A binder for this DUF4440 domain-containing protein from Exiguobacterium faces a chemically mixed surface. Nonpolar side chains lie among charged and hydrogen-bonding groups, and an antibody Fv has to cover the former while compensating the latter for the water they lose.

Target sequence: METINLKQLSDERAALQVKGDLDAMRGIMHDEFRYVDSSGRQFDKETFLDQFVDPASVQWITQETVTFDETVAGEIALVQLLLEERFILGTNAYEGRFWVLHVYVKQEDTWLWQGGQSTMIHEV

Starting Fv: VH: EVQLVESGGGLVQPGGSLKLSCAASGFRKFVLLLHWVRQASGKGLEWVGRILYKEKSEATAYAASMRGRLTISRDDSKNTAFLQMNSLKSDDTAMYYCVINISPFLKQWGQGTLVTVSS VL: DIVMTQSPLSLSVTPGEPASISCRSSQSLLYSRGNYFVEWYLQKPGQSPQPLIYLYFIRYSGVPDRFSGSGSGTDFTLKIIRVEAEDAGTYYCMQSVEEPNTFGQGTRLEIK

Backbone model:
Amino acid sequence: METINLKQLSDERAALQVKGDLDAMRGIMHDEFRYVDSSGRQFDKETFLDQFVDPASVQWITQETVTFDETVAGEIALVQLLLEERFILGTNAYEGRFWVLHVYVKQEDTWLWQGGQSTMIHEV
Amino acid sequence: EVQLVESGGGLVQPGGSLKLSCAASGFRKFVLLLHWVRQASGKGLEWVGRILYKEKSEATAYAASMRGRLTISRDDSKNTAFLQMNSLKSDDTAMYYCVINISPFLKQWGQGTLVTVSS
Amino acid sequence: DIVMTQSPLSLSVTPGEPASISCRSSQSLLYSRGNYFVEWYLQKPGQSPQPLIYLYFIRYSGVPDRFSGSGSGTDFTLKIIRVEAEDAGTYYCMQSVEEPNTFGQGTRLEIK
Repeated sequence: METINLKQLSDERAALQVKGDLDAMRGIMHDEFRYVDSSGRQFDKETFLDQFVDPASVQWITQETVTFDETVAGEIALVQLLLEERFILGTNAYEGRFWVLHVYVKQEDTWLWQGGQSTMIHEV
Repeated sequence: EVQLVESGGGLVQPGGSLKLSCAASGFRKFVLLLHWVRQASGKGLEWVGRILYKEKSEATAYAASMRGRLTISRDDSKNTAFLQMNSLKSDDTAMYYCVINISPFLKQWGQGTLVTVSS
Repeated sequence: DIVMTQSPLSLSVTPGEPASISCRSSQSLLYSRGNYFVEWYLQKPGQSPQPLIYLYFIRYSGVPDRFSGSGSGTDFTLKIIRVEAEDAGTYYCMQSVEEPNTFGQGTRLEIK
């Protein structure tokens, strides 16, 4: 049985997001994708792509994985990340660190990004 | 602790020049985006311009009222931004602030530096 | 440039009573689905502006929960449920959808 490298898949996800590659990102996302952002707003696959990937809505500068932890249970994987993000929304630039939980599911020997939730870290 | 300190204000004659500084301390990384905002005595707030670090380059933008008379620059080794003002007029008299976002929920303004343009 | 118009320009409030300040823009402040880039500030005499609200309704860190923001499209409101003496000053709204970022003309809040 071949073991998927979830770290590599997670890094590819981040790189696609920074690149703003809508088609490639859509290809790694499950059709029933769900996400909750750090302000509590809910997104499905297409609304997530529209708001967090499309260069018309967000300009990513960097997205770095500071820590990576995984738990695999059969065909479901939980990935906990500490992400350091720098991005531009409108005329606002943001730099922040986020605790992030992502869910991946295995479908027909392919792992797809099923969704997640982000929590912003308050810098004191 | 994060701090922004403006300096370089003072009294100058019409047609003169001043260079303002905004020194940032307490940051772990260089500042991505810095705005200058001004306020004449007893008046509202006016955006003056900004400097953005983007992909190892710097991009500036300026308010139309100040176009051609301002240059915003930065020295990332000192985490300091500058506002060079030339051809100053009496209606440029104002308190000048620098402003940054430290995070999406925390914004920092400096205390301001006063520029007075008077004969 | 987007024009931000505040009303009222001045108001006087008894401590413990509510206050409400309106801000209207000359065009929609919708940046993306559900994102209106409106900010609110309080400037006390002799001080720099203090951030209160971003994304039209989210409080900046450390801002008391008696402050709340609401609105959509071109119409936005800052509310103070129970005004305290320390709330006196001038309130500004600002749009950060496009450059130049523009501020409302200010609303002076006085405590009776």

Every structure here, and every gain, loss or lack of change, is computed rather than measured. Numbering is sequential along each chain. Antibody residues carry HC or LC, for heavy or light chain, and unprefixed residues belong to the target. Each variant is made from the best design so far, called the parent.

The first variant is HC L52A + LC N35I. HC Leu52 in CDR-H2 rests against Ile88, and LC Asn35 in CDR-L1 hydrogen-bonds to Arg41 and Gln51. The pair is predicted to impair binding and is dropped. No reliable binding geometry emerges. Either the shortened leucine or the lost amide could be responsible.

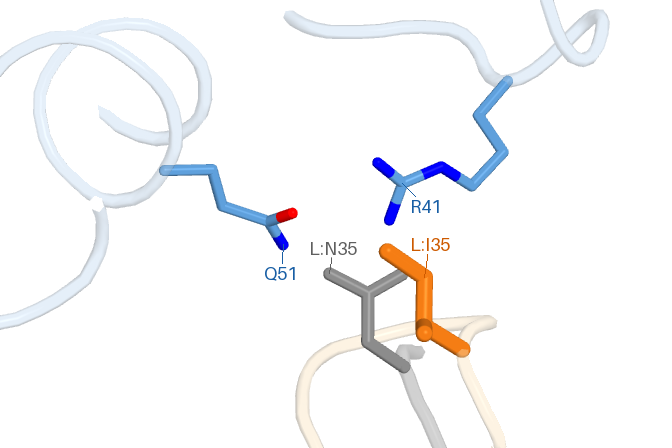
LC N35I is shown beside Arg41 and Gln51, with the old side chain gray, the new one orange and target residues blue. Only one of the repeated predictions is pictured each time, with dashes for its possible hydrogen bonds; the text goes by what most predictions agree on, which may be fewer bonds.

LC S96R replaces a CDR-L3 serine that hydrogen-bonds to Asn92 and, through its backbone, to Thr91. Computed binding goes down, so the parent stays. The complex cannot be modelled with confidence, but a long, charged side chain plausibly does not fit where the two backbones meet.

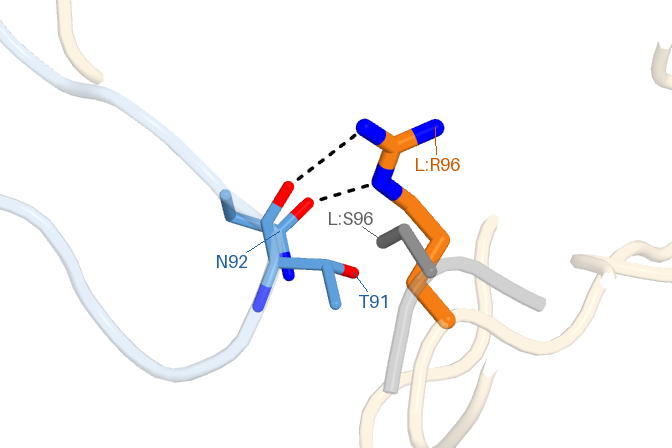
LC S96R is shown with Thr91 and Asn92.

In CDR-H3, HC F105D exchanges a ring lying against Met120 and His122 for a short carboxylate. Predicted affinity rises sharply, and this variant becomes the parent. The aspartate still touches Met120. Elsewhere, HC His35 bonds to Asn92, HC Asn101 meets Tyr94 and LC Ser32 meets Ser57, while HC Lys29 loses its salt bridge to Glu64 and LC Tyr31 loses its Leu89 contact and its bond to Gly90. A smaller, polar residue may let the whole Fv settle differently.

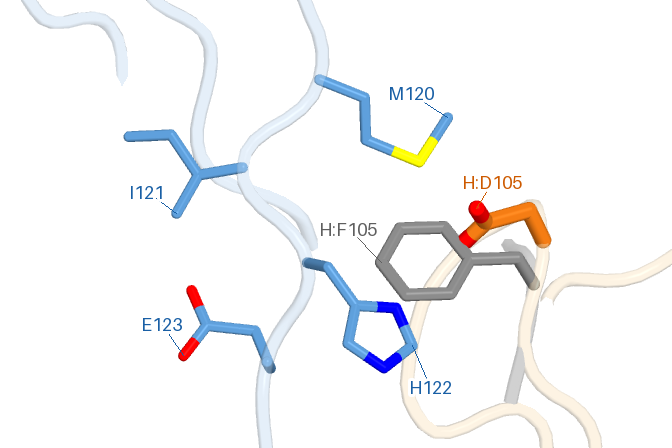
HC F105D appears with Met120, Ile121, His122 and Glu123.

LC S96A removes the hydroxyl from the CDR-L3 serine, which in this parent bonds only through its backbone, to Thr91. Predicted affinity is essentially unchanged, and serine is retained. Alanine makes the same backbone bonds. Together with the arginine result, this suggests that small size matters more than the hydroxyl.

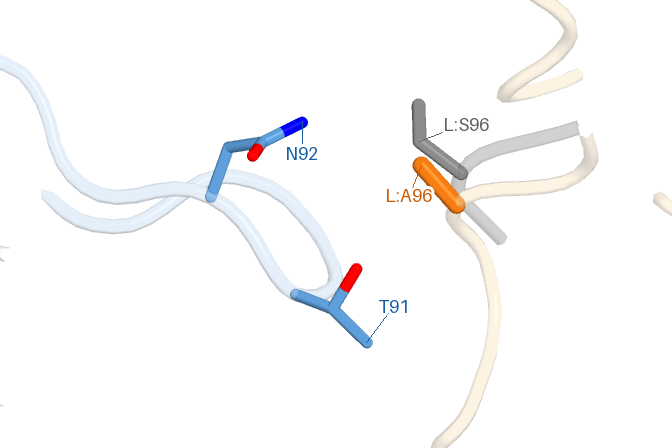
LC S96A is drawn beside Thr91 and Asn92.

LC F37M alters a CDR-L1 phenylalanine that covers Leu89 and Gly90. The variant is predicted to bind better and is carried forward. Methionine touches only Leu89, but LC Tyr31 regains that leucine and the LC Gly34 backbone bonds to Arg41. The HC His35 bond to Asn92 and a salt bridge from HC Arg28 to Glu123 disappear. A flexible nonpolar chain may fit around Leu89 more easily than a rigid ring.

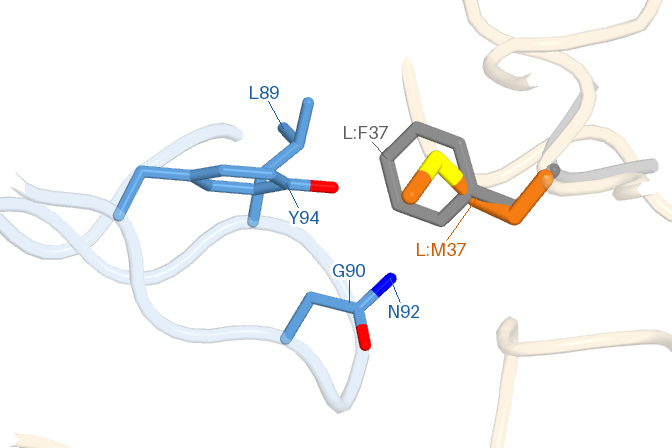
LC F37M is shown among Leu89, Gly90, Asn92 and Tyr94.

In the same loop, LC S32G removes a side chain that rests on Ser57. Computed binding goes up, giving a new parent. Glycine only grazes Ala56 and Ser57, while LC Arg33 settles against Asp50 and a backbone bond to Gln51 passes from LC Arg33 to LC Gly34. The benefit probably comes from extra room or backbone freedom for the loop.

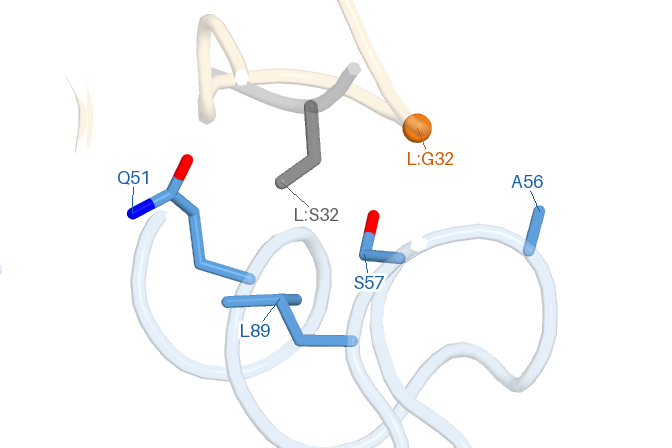
LC S32G appears with Gln51, Ala56, Ser57 and Leu89.

LC G32M puts a long side chain on that glycine, at the edge of Ala56 and Ser57. Predicted affinity falls steeply, and glycine stays. Methionine reaches Gln51, Ser57 and Leu89, but the LC Gly34 bond to Gln51 is lost. HC Lys29 approaches the like-charged Arg86, although HC Arg28 regains Glu123. The added packing seems to come at the cost of the loop's fit.

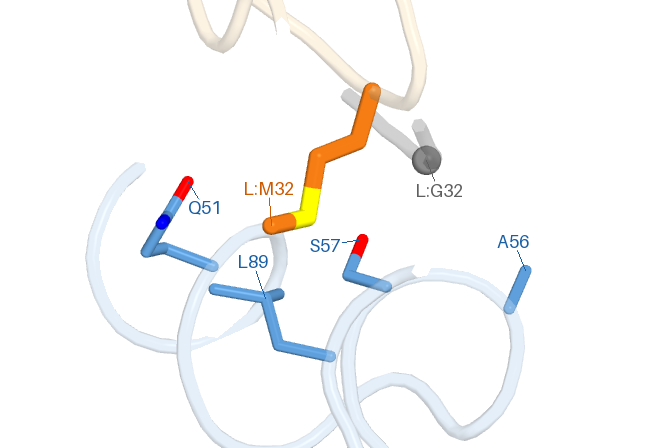
LC G32M is drawn with Gln51, Ala56, Ser57 and Leu89.

LC G32H places a polar ring at the same lightly contacting position. This variant is predicted to bind worse and is set aside. Histidine lies against Ala56 and Ser57, while the bonds from LC Gly34 to Gln51 and from LC Ser96 to Asn92 are lost. Since serine, methionine and histidine all trail glycine, the loop probably favors having no side chain here.

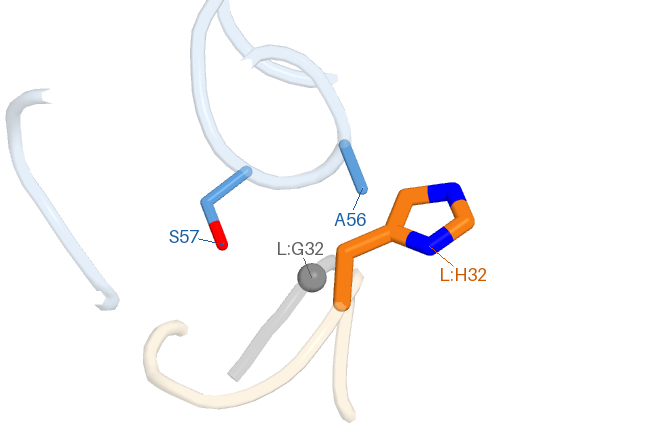
LC G32H is shown beside Ala56 and Ser57.

In CDR-L3, LC N101L swaps an amide that hydrogen-bonds to Thr91 for a hydrocarbon of similar size. Computed binding holds about level, leaving the parent in place. Leucine leans on Thr91, and LC Asn35 loses contact with Leu89. Threonine offers both a hydroxyl and a methyl group, which may explain why either partner serves.

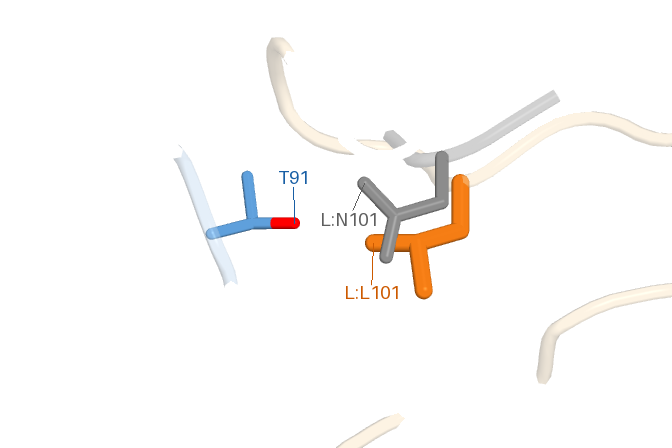
LC N101L appears next to Thr91.

HC L32F enlarges a CDR-H1 residue lying along Ala93, Tyr94 and Glu95. Predicted affinity is about the same, so leucine remains. The ring keeps those contacts and adds Arg86, and HC Lys54 meets Ile61, but the LC Gly34 bond to Gln51 goes. This strand appears to accept extra bulk without rewarding it.

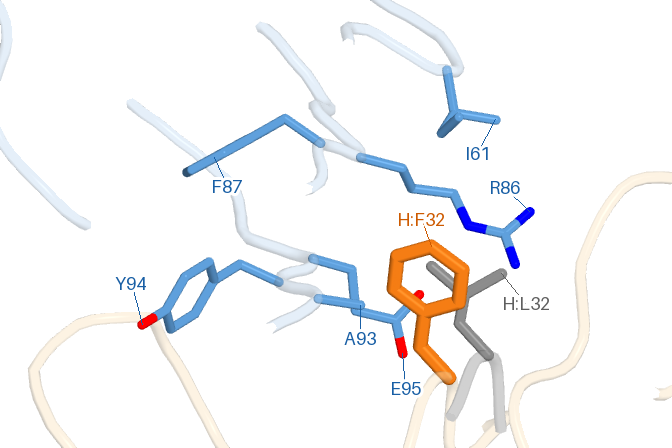
HC L32F is shown with Ile61, Arg86, Ala93, Tyr94 and Glu95.

HC D105M replaces the CDR-H3 aspartate, which by now both touches Met120 and hydrogen-bonds to His122. Predicted affinity is lower, and aspartate is kept. Methionine retains Met120 but loses the histidine bond. LC Leu55 also leaves Leu89, while HC His35 gains a bond to the Thr91 backbone. With phenylalanine and methionine both behind aspartate, the position seems to prefer a short polar group to nonpolar bulk.

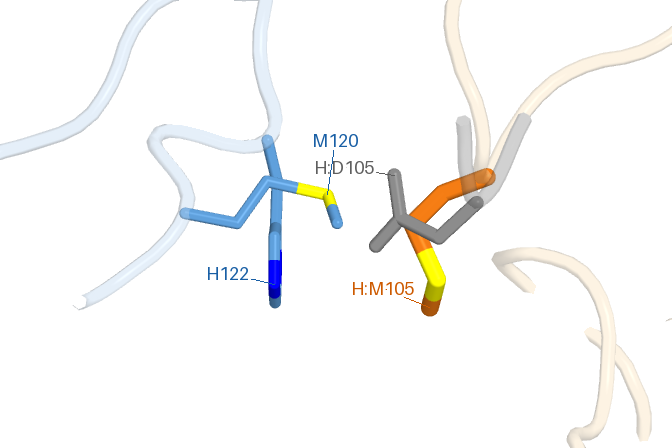
HC D105M is drawn beside Met120 and His122.

HC R28G + LC Y54L changes a CDR-H1 arginine that pairs with Glu84 but sits near Arg97, along with a framework tyrosine that just brushes Met120. There is no clear change in computed binding, and neither substitution is adopted. Neither new residue makes a lasting target contact, though HC Pro104 gains Glu95. The arginine's attraction and repulsion may roughly cancel, but the two substitutions could also offset each other.

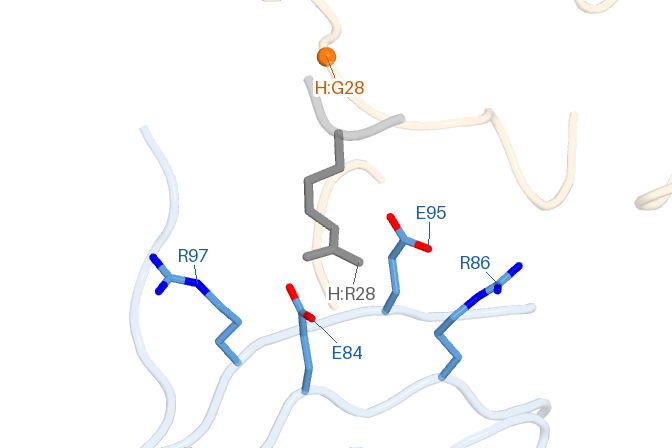
HC R28G appears with Glu84, Arg86, Glu95 and Arg97.

HC L33W + LC R33Q alters the first CDR of each chain. HC Leu33 touches Asn92 and Ala93, while LC Arg33 lies against Asp50, forms a salt bridge with it and bonds through its backbone to Ser57. Predicted affinity hardly moves, and the parent stands. Tryptophan contacts Ile61, Ala93 and Glu95, and glutamine keeps the arginine's contacts except the salt bridge. LC Gly34 loses Gln51, and LC Asn35 loses Leu89. The salt bridge may be dispensable, unless tryptophan compensates for it.

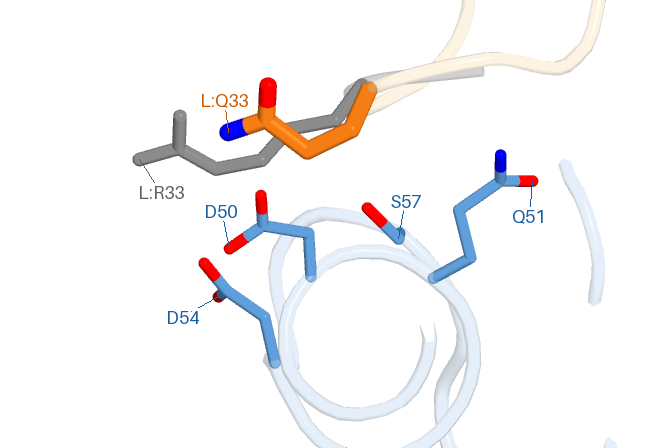
LC R33Q is shown with Asp50, Gln51, Asp54 and Ser57.

HC L106F + LC R33S enlarges a CDR-H3 leucine that scarcely reaches Glu123 and shortens the arginine paired with Asp50. The combination is predicted to improve binding and is kept. Phenylalanine settles on Val124, joined by HC Val2 and HC Ile102. Serine retains the Asp50 packing and the Ser57 bond, and adds hydrogen bonds to Gln51 and the Asp50 backbone. HC Lys29 moves near Arg86, and LC Asn35 leaves Leu89. The nonpolar cluster, the new bonds or both could explain the gain.

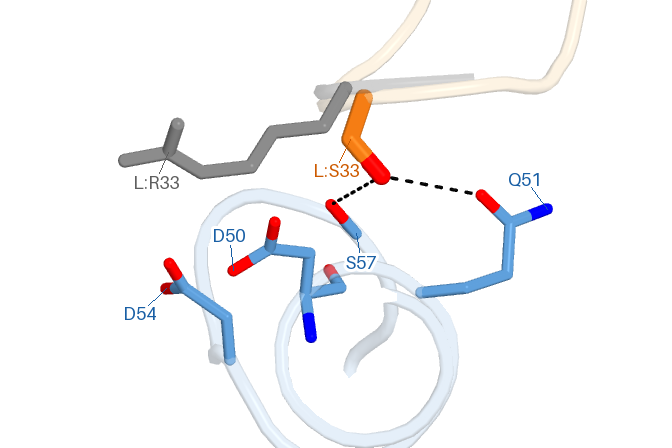
LC R33S is drawn with Asp50, Gln51, Asp54 and Ser57.

The best design overall combines HC F105D + L106F with LC S32G + R33S + F37M. It is predicted to bind far better than the starting Fv, and its interface is modelled with confidence.

Final Fv: VH: EVQLVESGGGLVQPGGSLKLSCAASGFRKFVLLLHWVRQASGKGLEWVGRILYKEKSEATAYAASMRGRLTISRDDSKNTAFLQMNSLKSDDTAMYYCVINISPDFKQWGQGTLVTVSS VL: DIVMTQSPLSLSVTPGEPASISCRSSQSLLYGSGNYMVEWYLQKPGQSPQPLIYLYFIRYSGVPDRFSGSGSGTDFTLKIIRVEAEDAGTYYCMQSVEEPNTFGQGTRLEIK

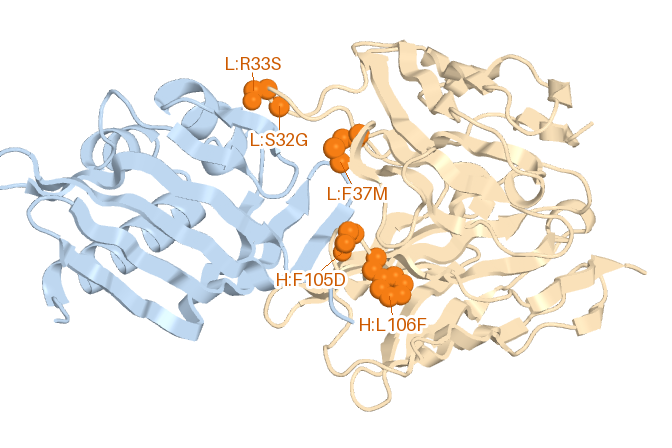
The whole final complex shows the target in pale blue, the binder in pale orange and side chains that differ from the start as orange spheres.

The predictions favor a binder that grips the target from Leu89 to Gly96. LC Tyr31, LC Met37 and LC Leu55 surround Leu89, with methionine preferred to phenylalanine at LC 37. A small residue at LC 96 presents its backbone to Thr91, while HC Leu32, HC Leu33 and HC Pro104 cover the following strand. On one flank, the models favor glycine at LC 32, with LC Ser33 and LC Asn35 bonding to Gln51. On the other, they favor aspartate at HC 105 beside His122 and phenylalanine at HC 106 against Val124, although HC Phe106 and LC Ser33 are supported only as a pair. They argue against bulk at LC 32, arginine at LC 96, large nonpolar residues at HC 105, and giving up HC Leu52 and LC Asn35 together.